# Designing a nanobody against a Rhodobacterales acyl carrier protein

The target is an acyl carrier protein from Rhodobacterales: MTATTEALTLDRMRADIAEALDLGPEEVPVDEHLGDLGLDSIALIRLLVGWENIQPSLPSSKLYECETLEEFWQIAKAAQ

The starting nanobody, numbered sequentially along its chain: EVQLQASGGGFVQPGGSLRLSCAASGYTSSLDNVGWFRQAPGKEREFVSAIIDDGGEETYYADSVKGRFTISRDNSKNTVYLQMNSLRAEDTATYYCAPLGNYFLSRLLRDPDYWGQGTQVTVSS

Modelled complex:
């Protein structure tokens, strides 16, 4: 797969999480613990690896510690 | 609860190779979904690689190891392997393997009872 030049956005990250959970984007609040929404370690690894492919500047070790969409987004935004 | 055992660590020079093994200690364990993690002294445990059985074999790698490490499974031996090539000093760590699934990863990273022993890899310059 060829990496894209597109930087991550909050809307993109929300949509990816929603898709992984089979939810609508409106069902993924920025401050909800994603584990409580049903996101497990397999789904999280898939998301994070996919996001690293889109935005290679992401600091991988920090991402694996995040629990909410807001945390993921702030790290992605800061690395842009 | 099945405990996974990591083995195969050792001392190696930069540029060298090692192959780690991850095997279940019980007779009924499934290695369908396995992750490799590592922890250097004074650092947080971090994701290295995963092999997932979701209707087909999927493999994932942290950016820091892509192109150098290869994860694989041998079902006849009920073992998952991590082939580590082009090793660097920053790969020095204790390496662990663990089953993946119903747990959120950040919780797993902080739970000491979830992790087995681990195997030391030392890359000396």
């Amino acid at each position: 797969m060829t990496a894209t030049t597109e930087a991550l956005t909050l809307d993109r990250m929300r949509a990816d999480i929603a898709e992984a959970l089979d939810l609508g984007p409106e069902e993924v609040p920025v401050d909800e613990h994603l584990g409580d929404l049903g996101l497990d370690s397999i789904a999280l690894i898939r998301l994070l690896v996919g996001w690293e492919n889109i935005q290679p500047s992401l600091p991988s070790s920090k991402l694996y510690e995040c629990e909410t969409l807001e945390e993921f987004w702030q790290i992605a935004k800061a690395a842009q | 609860e099945v405990q996974l055992q990591a083995s195969g660590g050792g001392f190696v020079q930069p540029g060298g190779s090692l192959r780690l093994s991850c095997a279940a200690s019980g007779y009924t364990s499934s290695l369908d979904n396995v992750g490799w993690f590592r922890q250097a002294p004074g650092k947080e445990r971090e994701f290295v690689s995963a092999i997932i059985d979701d209707g087909g074999e999927e493999t994932y790698y942290a950016d820091s190891v892509k192109g150098r490490f290869t994860i694989s499974r041998d079902n006849s031996k009920n073992t998952v392997y991590l082939q580590m090539n082009s090793l660097r000093a920053e790969d020095t760590a204790t390496y662990y393997c663990a089953p993946l699934g119903n747990y959120f990863l950040s919780r797993l990273l902080r739970d000491p009872d979830y992790w087995g022993q681990g195997t030391q890899v030392t890359v000396s310059s």

Every structure and effect on binding here is a computed prediction, not a measurement.

## Asp54Leu, Gly101Ile and Arg110Tyr

Compared with the parent (the best design so far, here the starting nanobody), this variant shows a large loss of predicted affinity. The parent's Asp54 and Arg110 form salt bridges with target Arg46 and Glu67, and its Gly101 backbone hydrogen-bonds to target Ser41. The variant has no reliable pose, though removing both charges is a plausible cause.

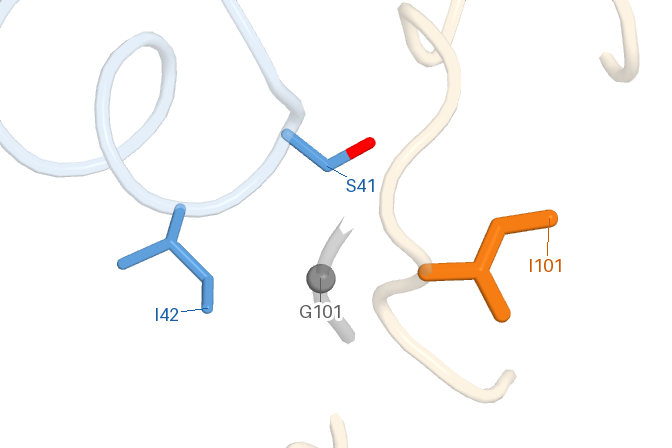
Gly101Ile beside target Ser41 and Ile42, with the old side chain gray, the new one orange and the target blue. In every panel, a dashed line is a polar contact in that particular model; the text goes by what most predictions agree on, which may be fewer bonds.

## Asp54Phe, Gly101Pro and Phe104His

Computationally, this variant binds less well than the parent. Phe54 only grazes target Arg46, while Pro101 keeps one hydrogen bond to Ser41. In CDR3, Phe104 rested against target His33, Leu34, Gly35, Leu39, Leu44 and Glu67, but His104 reaches only Gly35. Histidine may be too polar for this partly greasy patch.

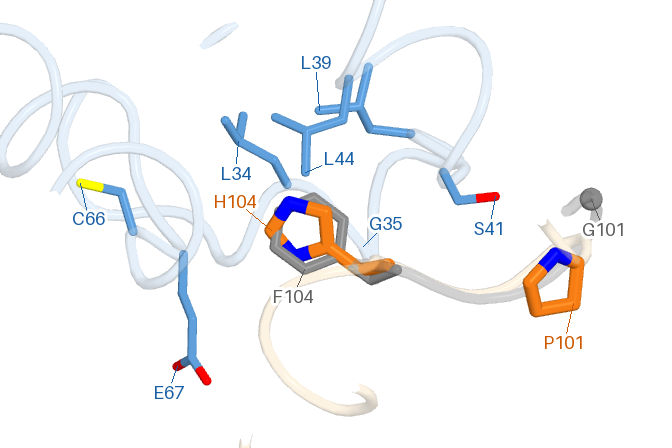
Phe104His and Gly101Pro with target Leu34, Gly35, Leu39, Ser41 and Leu44.

## Leu100Phe, Phe104Asp and Leu105Thr

These mutations will likely impair engagement. Phe100 keeps target Ile45 but loses Ile42, and Asp104 finds no stable partner. Leu105 lay against target Ser41, Leu44, Ile45 and Tyr64, whereas Thr105 touches only Ser41. Small polar side chains probably leave this hydrophobic surface poorly covered.

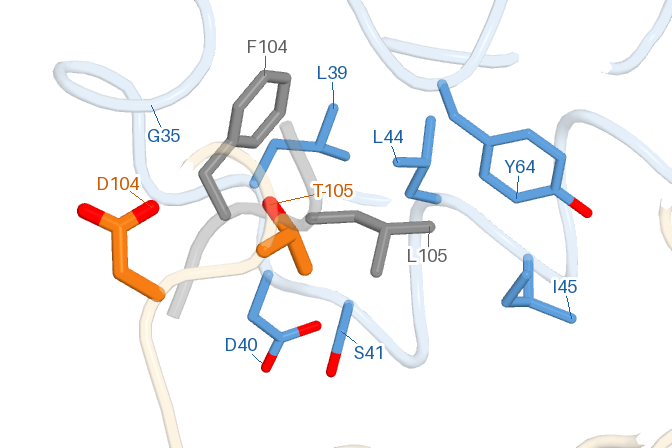
Phe104Asp and Leu105Thr with target Leu39, Leu44, Ile45 and Tyr64.

## Leu100Tyr, Ser106His and Leu108Asp

The predicted affinity trails the parent's by far. In the parent, Leu100 meets target Ile42 and Ile45, Ser106 hydrogen-bonds to Glu67, and Leu108 just brushes Ser41. The variant yields no dependable pose, so contacts cannot show which mutation is responsible.

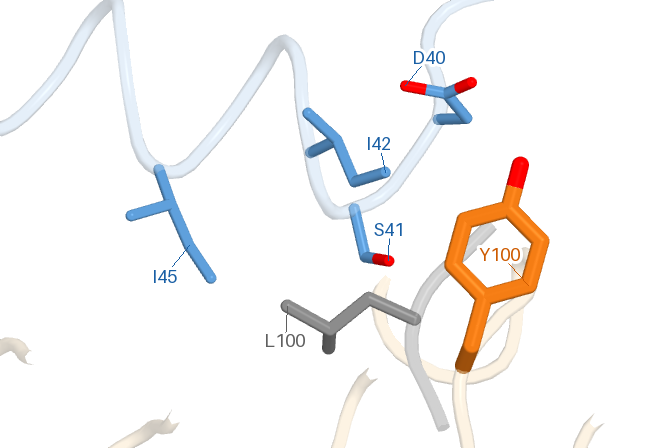
Leu100Tyr near target Asp40, Ser41, Ile42 and Ile45.

## Gly56Tyr, Glu58Met and Tyr103Leu

This trio tightens the modelled hold, and the variant becomes the parent. In CDR2, Glu58's salt bridge to target Arg46 gives way to Met58 lying against Arg46 and Val49, a hydrophobic contact that may make up for the charge. Leu103 keeps the backbone hydrogen bonds to target Ser41, and Tyr56, like the glycine, makes no lasting contact.

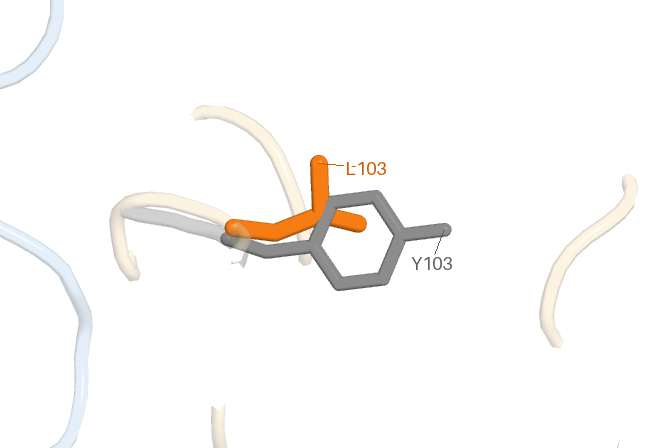
Tyr103Leu, with no target residue close enough to draw.

## Met58Val, Phe104Met and Ser106Asp

Relative to the parent, this variant gains predicted affinity, and all three mutations carry forward. Val58 retains target Val49 and releases Arg46, which now hydrogen-bonds with binder Tyr56. Flexible, nonpolar Met104 covers much of the phenylalanine's patch, trading target Leu44 and Glu67 for Asp40. Position 106 switches its hydrogen bond from target Glu67 to His33, perhaps offsetting the aspartate's proximity to the like-charged Glu67.

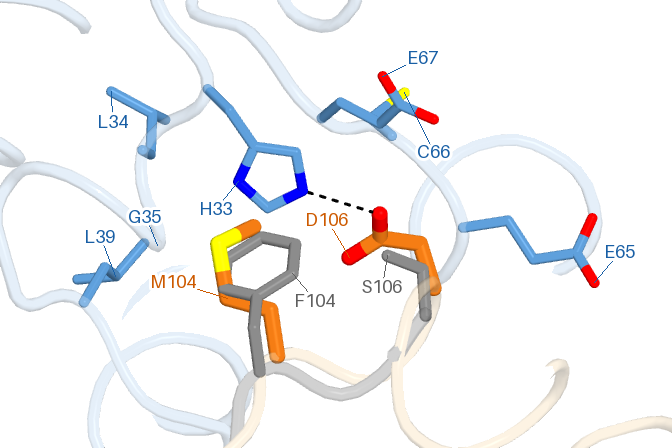
Phe104Met and Ser106Asp with target His33, Leu34, Gly35, Leu39 and Glu67.

## Val58Asp, Met104Thr and Leu105Gln

In the model, this variant binds far less well than the parent. Val58 touched target Val49, Met104 the patch around Leu39, and Leu105 Ser41, Leu44 and Tyr64. None of their polar replacements holds a steady contact, and the nanobody shifts, presumably for lack of hydrophobic anchors.

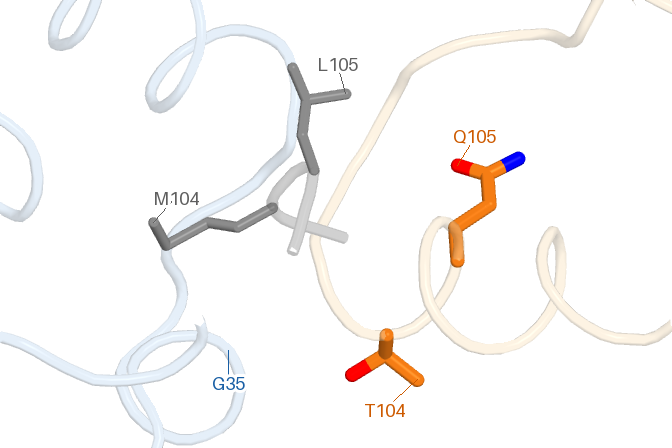
Met104Thr and Leu105Gln near target Gly35, with the old binder laid onto the new pose.

## Asn102Leu, Met104Pro and Asp106Glu

With these mutations, engagement will likely suffer badly. Leu102 loses the asparagine's faint contact with target Asp40, and short, rigid Pro104 only skims the methionine's patch. Glu106 gives up the hydrogen bond to target His33 yet stays near the negative Glu67. Next door, binder Arg107 loses target His33 and Asp36, suggesting a disturbed loop.

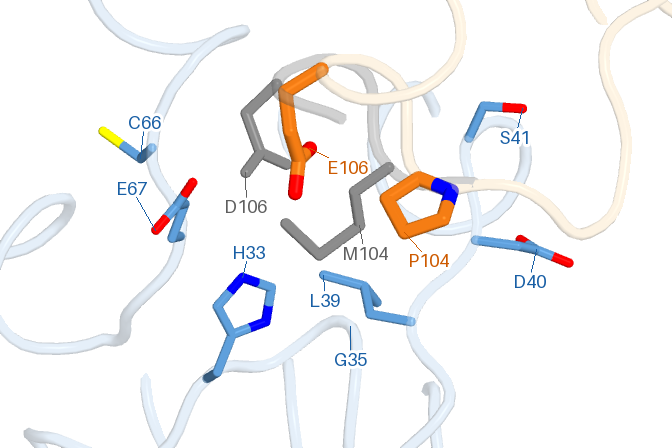
Met104Pro and Asp106Glu with target His33, Gly35, Leu39, Asp40 and Glu67.

## Gly55Ser, Leu105Ile and Pro112Tyr

The predicted affinity exceeds the parent's, so this variant takes its place. Ser55 hydrogen-bonds to target Arg46, which the glycine hardly reached. Ile105 keeps target Leu44 and Tyr64 and exchanges polar Ser41 for Ile45, plausibly a better match for a hydrocarbon side chain. Position 112 has no stable contact before or after.

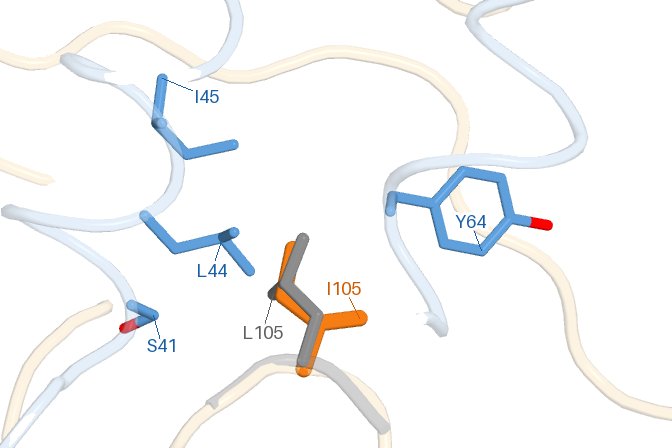
Leu105Ile with target Ser41, Leu44, Ile45 and Tyr64.

## Ile52Asn, Tyr56Glu and Leu100Asn

These mutations greatly loosen the modelled hold. The parent's Ile52 sits against target Ile42, Ile45 and Arg46, Tyr56 leans on and hydrogen-bonds to Arg46, and Leu100 touches Ser41. No trustworthy pose emerges, possibly because so much nonpolar surface disappears at once.

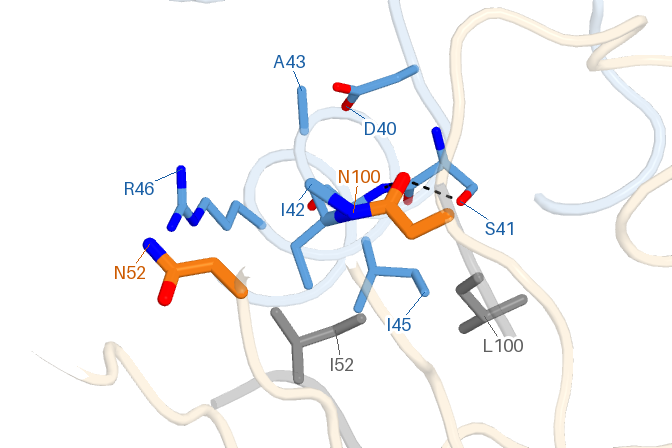
Leu100Asn and Ile52Asn with target Ser41, Ile42, Ile45 and Arg46.

## Tyr56Leu, Leu103Gly and Ile105Leu

Against the parent, this variant loses predicted affinity. Leu56 drops the tyrosine's contacts with target Arg46, and binder Ile52 and Ser55 lose their grip on it too. Leu105 moves back from target Ile45 to Ser41. Gly103 preserves the backbone bonds to Ser41, so those need no side chain.

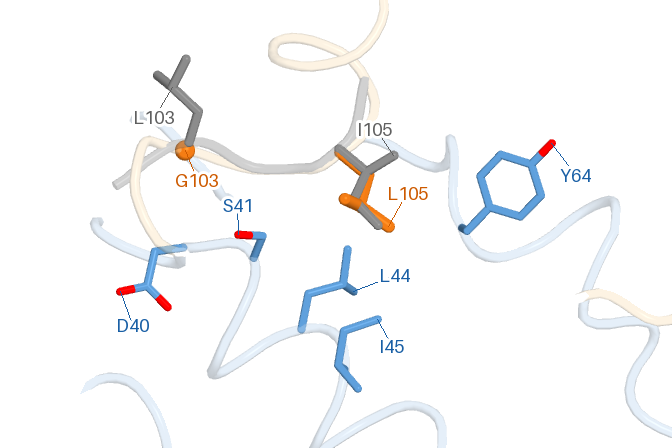
Ile105Leu and Leu103Gly with target Ser41, Leu44, Ile45 and Tyr64.

## Ile52Glu, Gly101Leu and Ile105Val

Computed binding falls far short of the parent's. The pose shifts, and Glu52 gains a salt bridge with target Arg46 while binder Asp54 loses its own. Leu101 still bonds to target Ser41, but Glu52 leaves Ile45, and Val105 abandons Leu44, Ile45 and Tyr64 for Gly35. A new charge pair apparently cannot replace that packing.

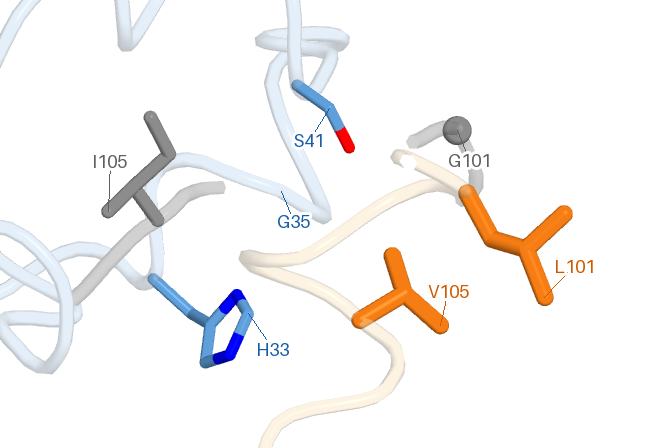
Ile105Val and Gly101Leu near target His33, Gly35 and Ser41, with the old binder laid onto the new pose.

## Ile52Val, Gly101Met and Arg107Gln

Engagement is expected to weaken. The shorter Val52 keeps target Ile42 and Ile45 but misses Arg46, which also loses hydrogen bonds from binder Ser55 and Tyr56. Met101 forfeits the backbone bond to target Ser41. Neutral Gln107 still touches target His33, but without the arginine's hydrogen bond or its salt bridge to Asp36.

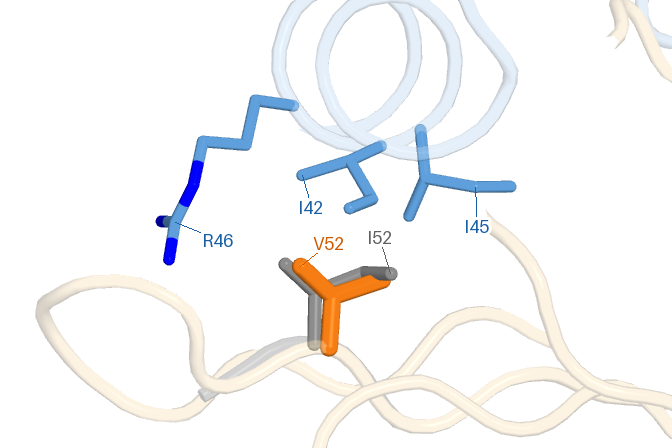
Ile52Val with target Ile42, Ile45 and Arg46.

## Leu100Phe, Gly101Pro and Asp106Glu

The predicted affinity lags well behind the parent's. Phe100 touches target Ser41 as the leucine did, but Pro101 loses the hydrogen bond to it. Glu106 keeps its bond to target His33, remains near Glu67 and leaves Glu65. These modest changes do not fully explain so large a drop.

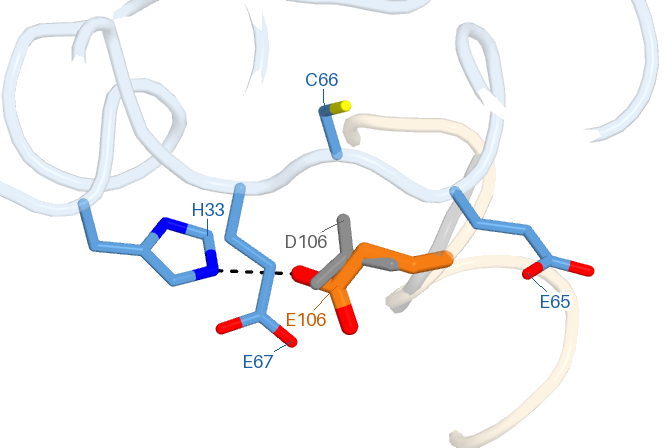
Asp106Glu with target His33, Glu65, Cys66 and Glu67.

## Asp54Tyr, Leu100Asn and Leu109Lys

The modelled hold becomes much looser. Tyr54 replaces the salt bridge to target Arg46 with packing against Ile45 and Arg46. Asn100 only grazes target Ser41 and Tyr64, and Lys109 loses the leucine's contact with Glu65 despite their opposite charges. The nanobody shifts, taking its Phe47 and Ala50 off target Ile45.

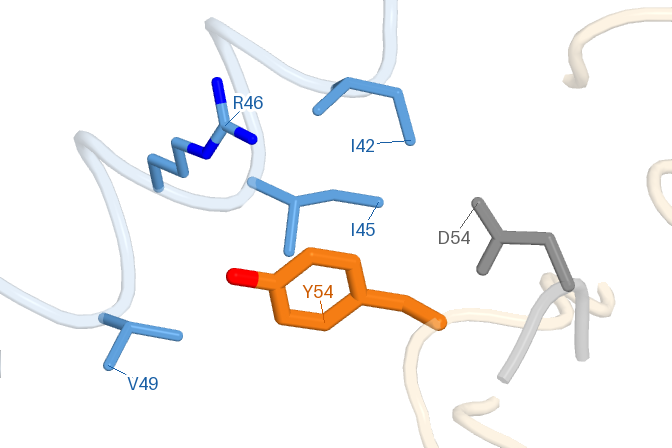
Asp54Tyr with target Ile42, Ile45, Arg46 and Val49, with the old binder laid onto the new pose.

## Asp54Ser, Asp106Tyr and Arg107Gly

This variant shows lower predicted affinity than the parent. Ser54 scarcely reaches target Arg46, and Gly107 loses His33 and Asp36, so two salt bridges vanish. Tyr106 stays against target Glu65 and Glu67 without the charge repulsion, but drops the hydrogen bond to His33. The lost polar contacts probably outweigh that relief.

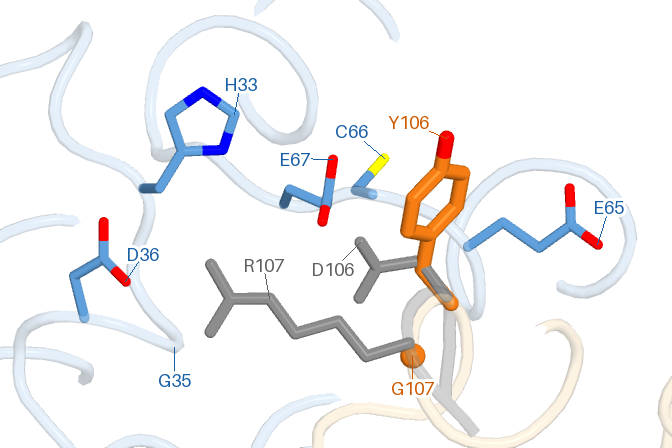
Asp106Tyr and Arg107Gly with target His33, Asp36, Glu65 and Glu67.

## What this target wants

The best design comes from the Gly55Ser, Leu105Ile and Pro112Tyr variant: EVQLQASGGGFVQPGGSLRLSCAASGYTSSLDNVGWFRQAPGKEREFVSAIIDDSYEVTYYADSVKGRFTISRDNSKNTVYLQMNSLRAEDTATYYCAPLGNLMIDRLLRDYDYWGQGTQVTVSS

It also carries Gly56Tyr, Glu58Val, Tyr103Leu, Phe104Met and Ser106Asp. It is predicted to bind far better than the start, with a confidently modelled interface.

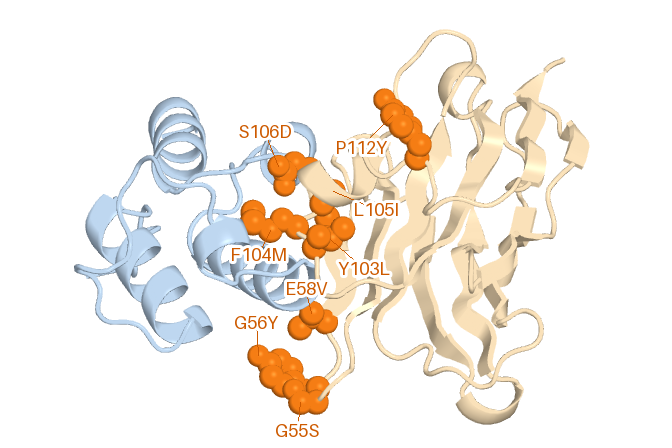
The final complex, with the target pale blue, the binder pale orange and side chains that differ from the start as orange spheres.

Mutations always came in threes, so individual preferences are inferences. The predictions favor hydrophobic cover for the target's helical face: binder Ile52 on Ile42 and Ile45, Ile105 on Leu44, Ile45 and Tyr64, Met104 near Leu34 and Leu39, and Val58 on Val49. The binder's framework residues Phe47 and Tyr60 extend that cover.

Around it, they favor binder Asp54, Ser55 and Tyr56 on target Arg46, Arg107 on Asp36, Arg110 on Glu67, and a short Asp106 bonding to His33. The backbone at binder positions 101 and 103 holds target Ser41.

They disfavor polar side chains at binder positions 52, 104 and 105, and removing the charges at 54 and 107. Leu100 and Gly101 also look best left alone, since every variant that replaces either is predicted to bind less well.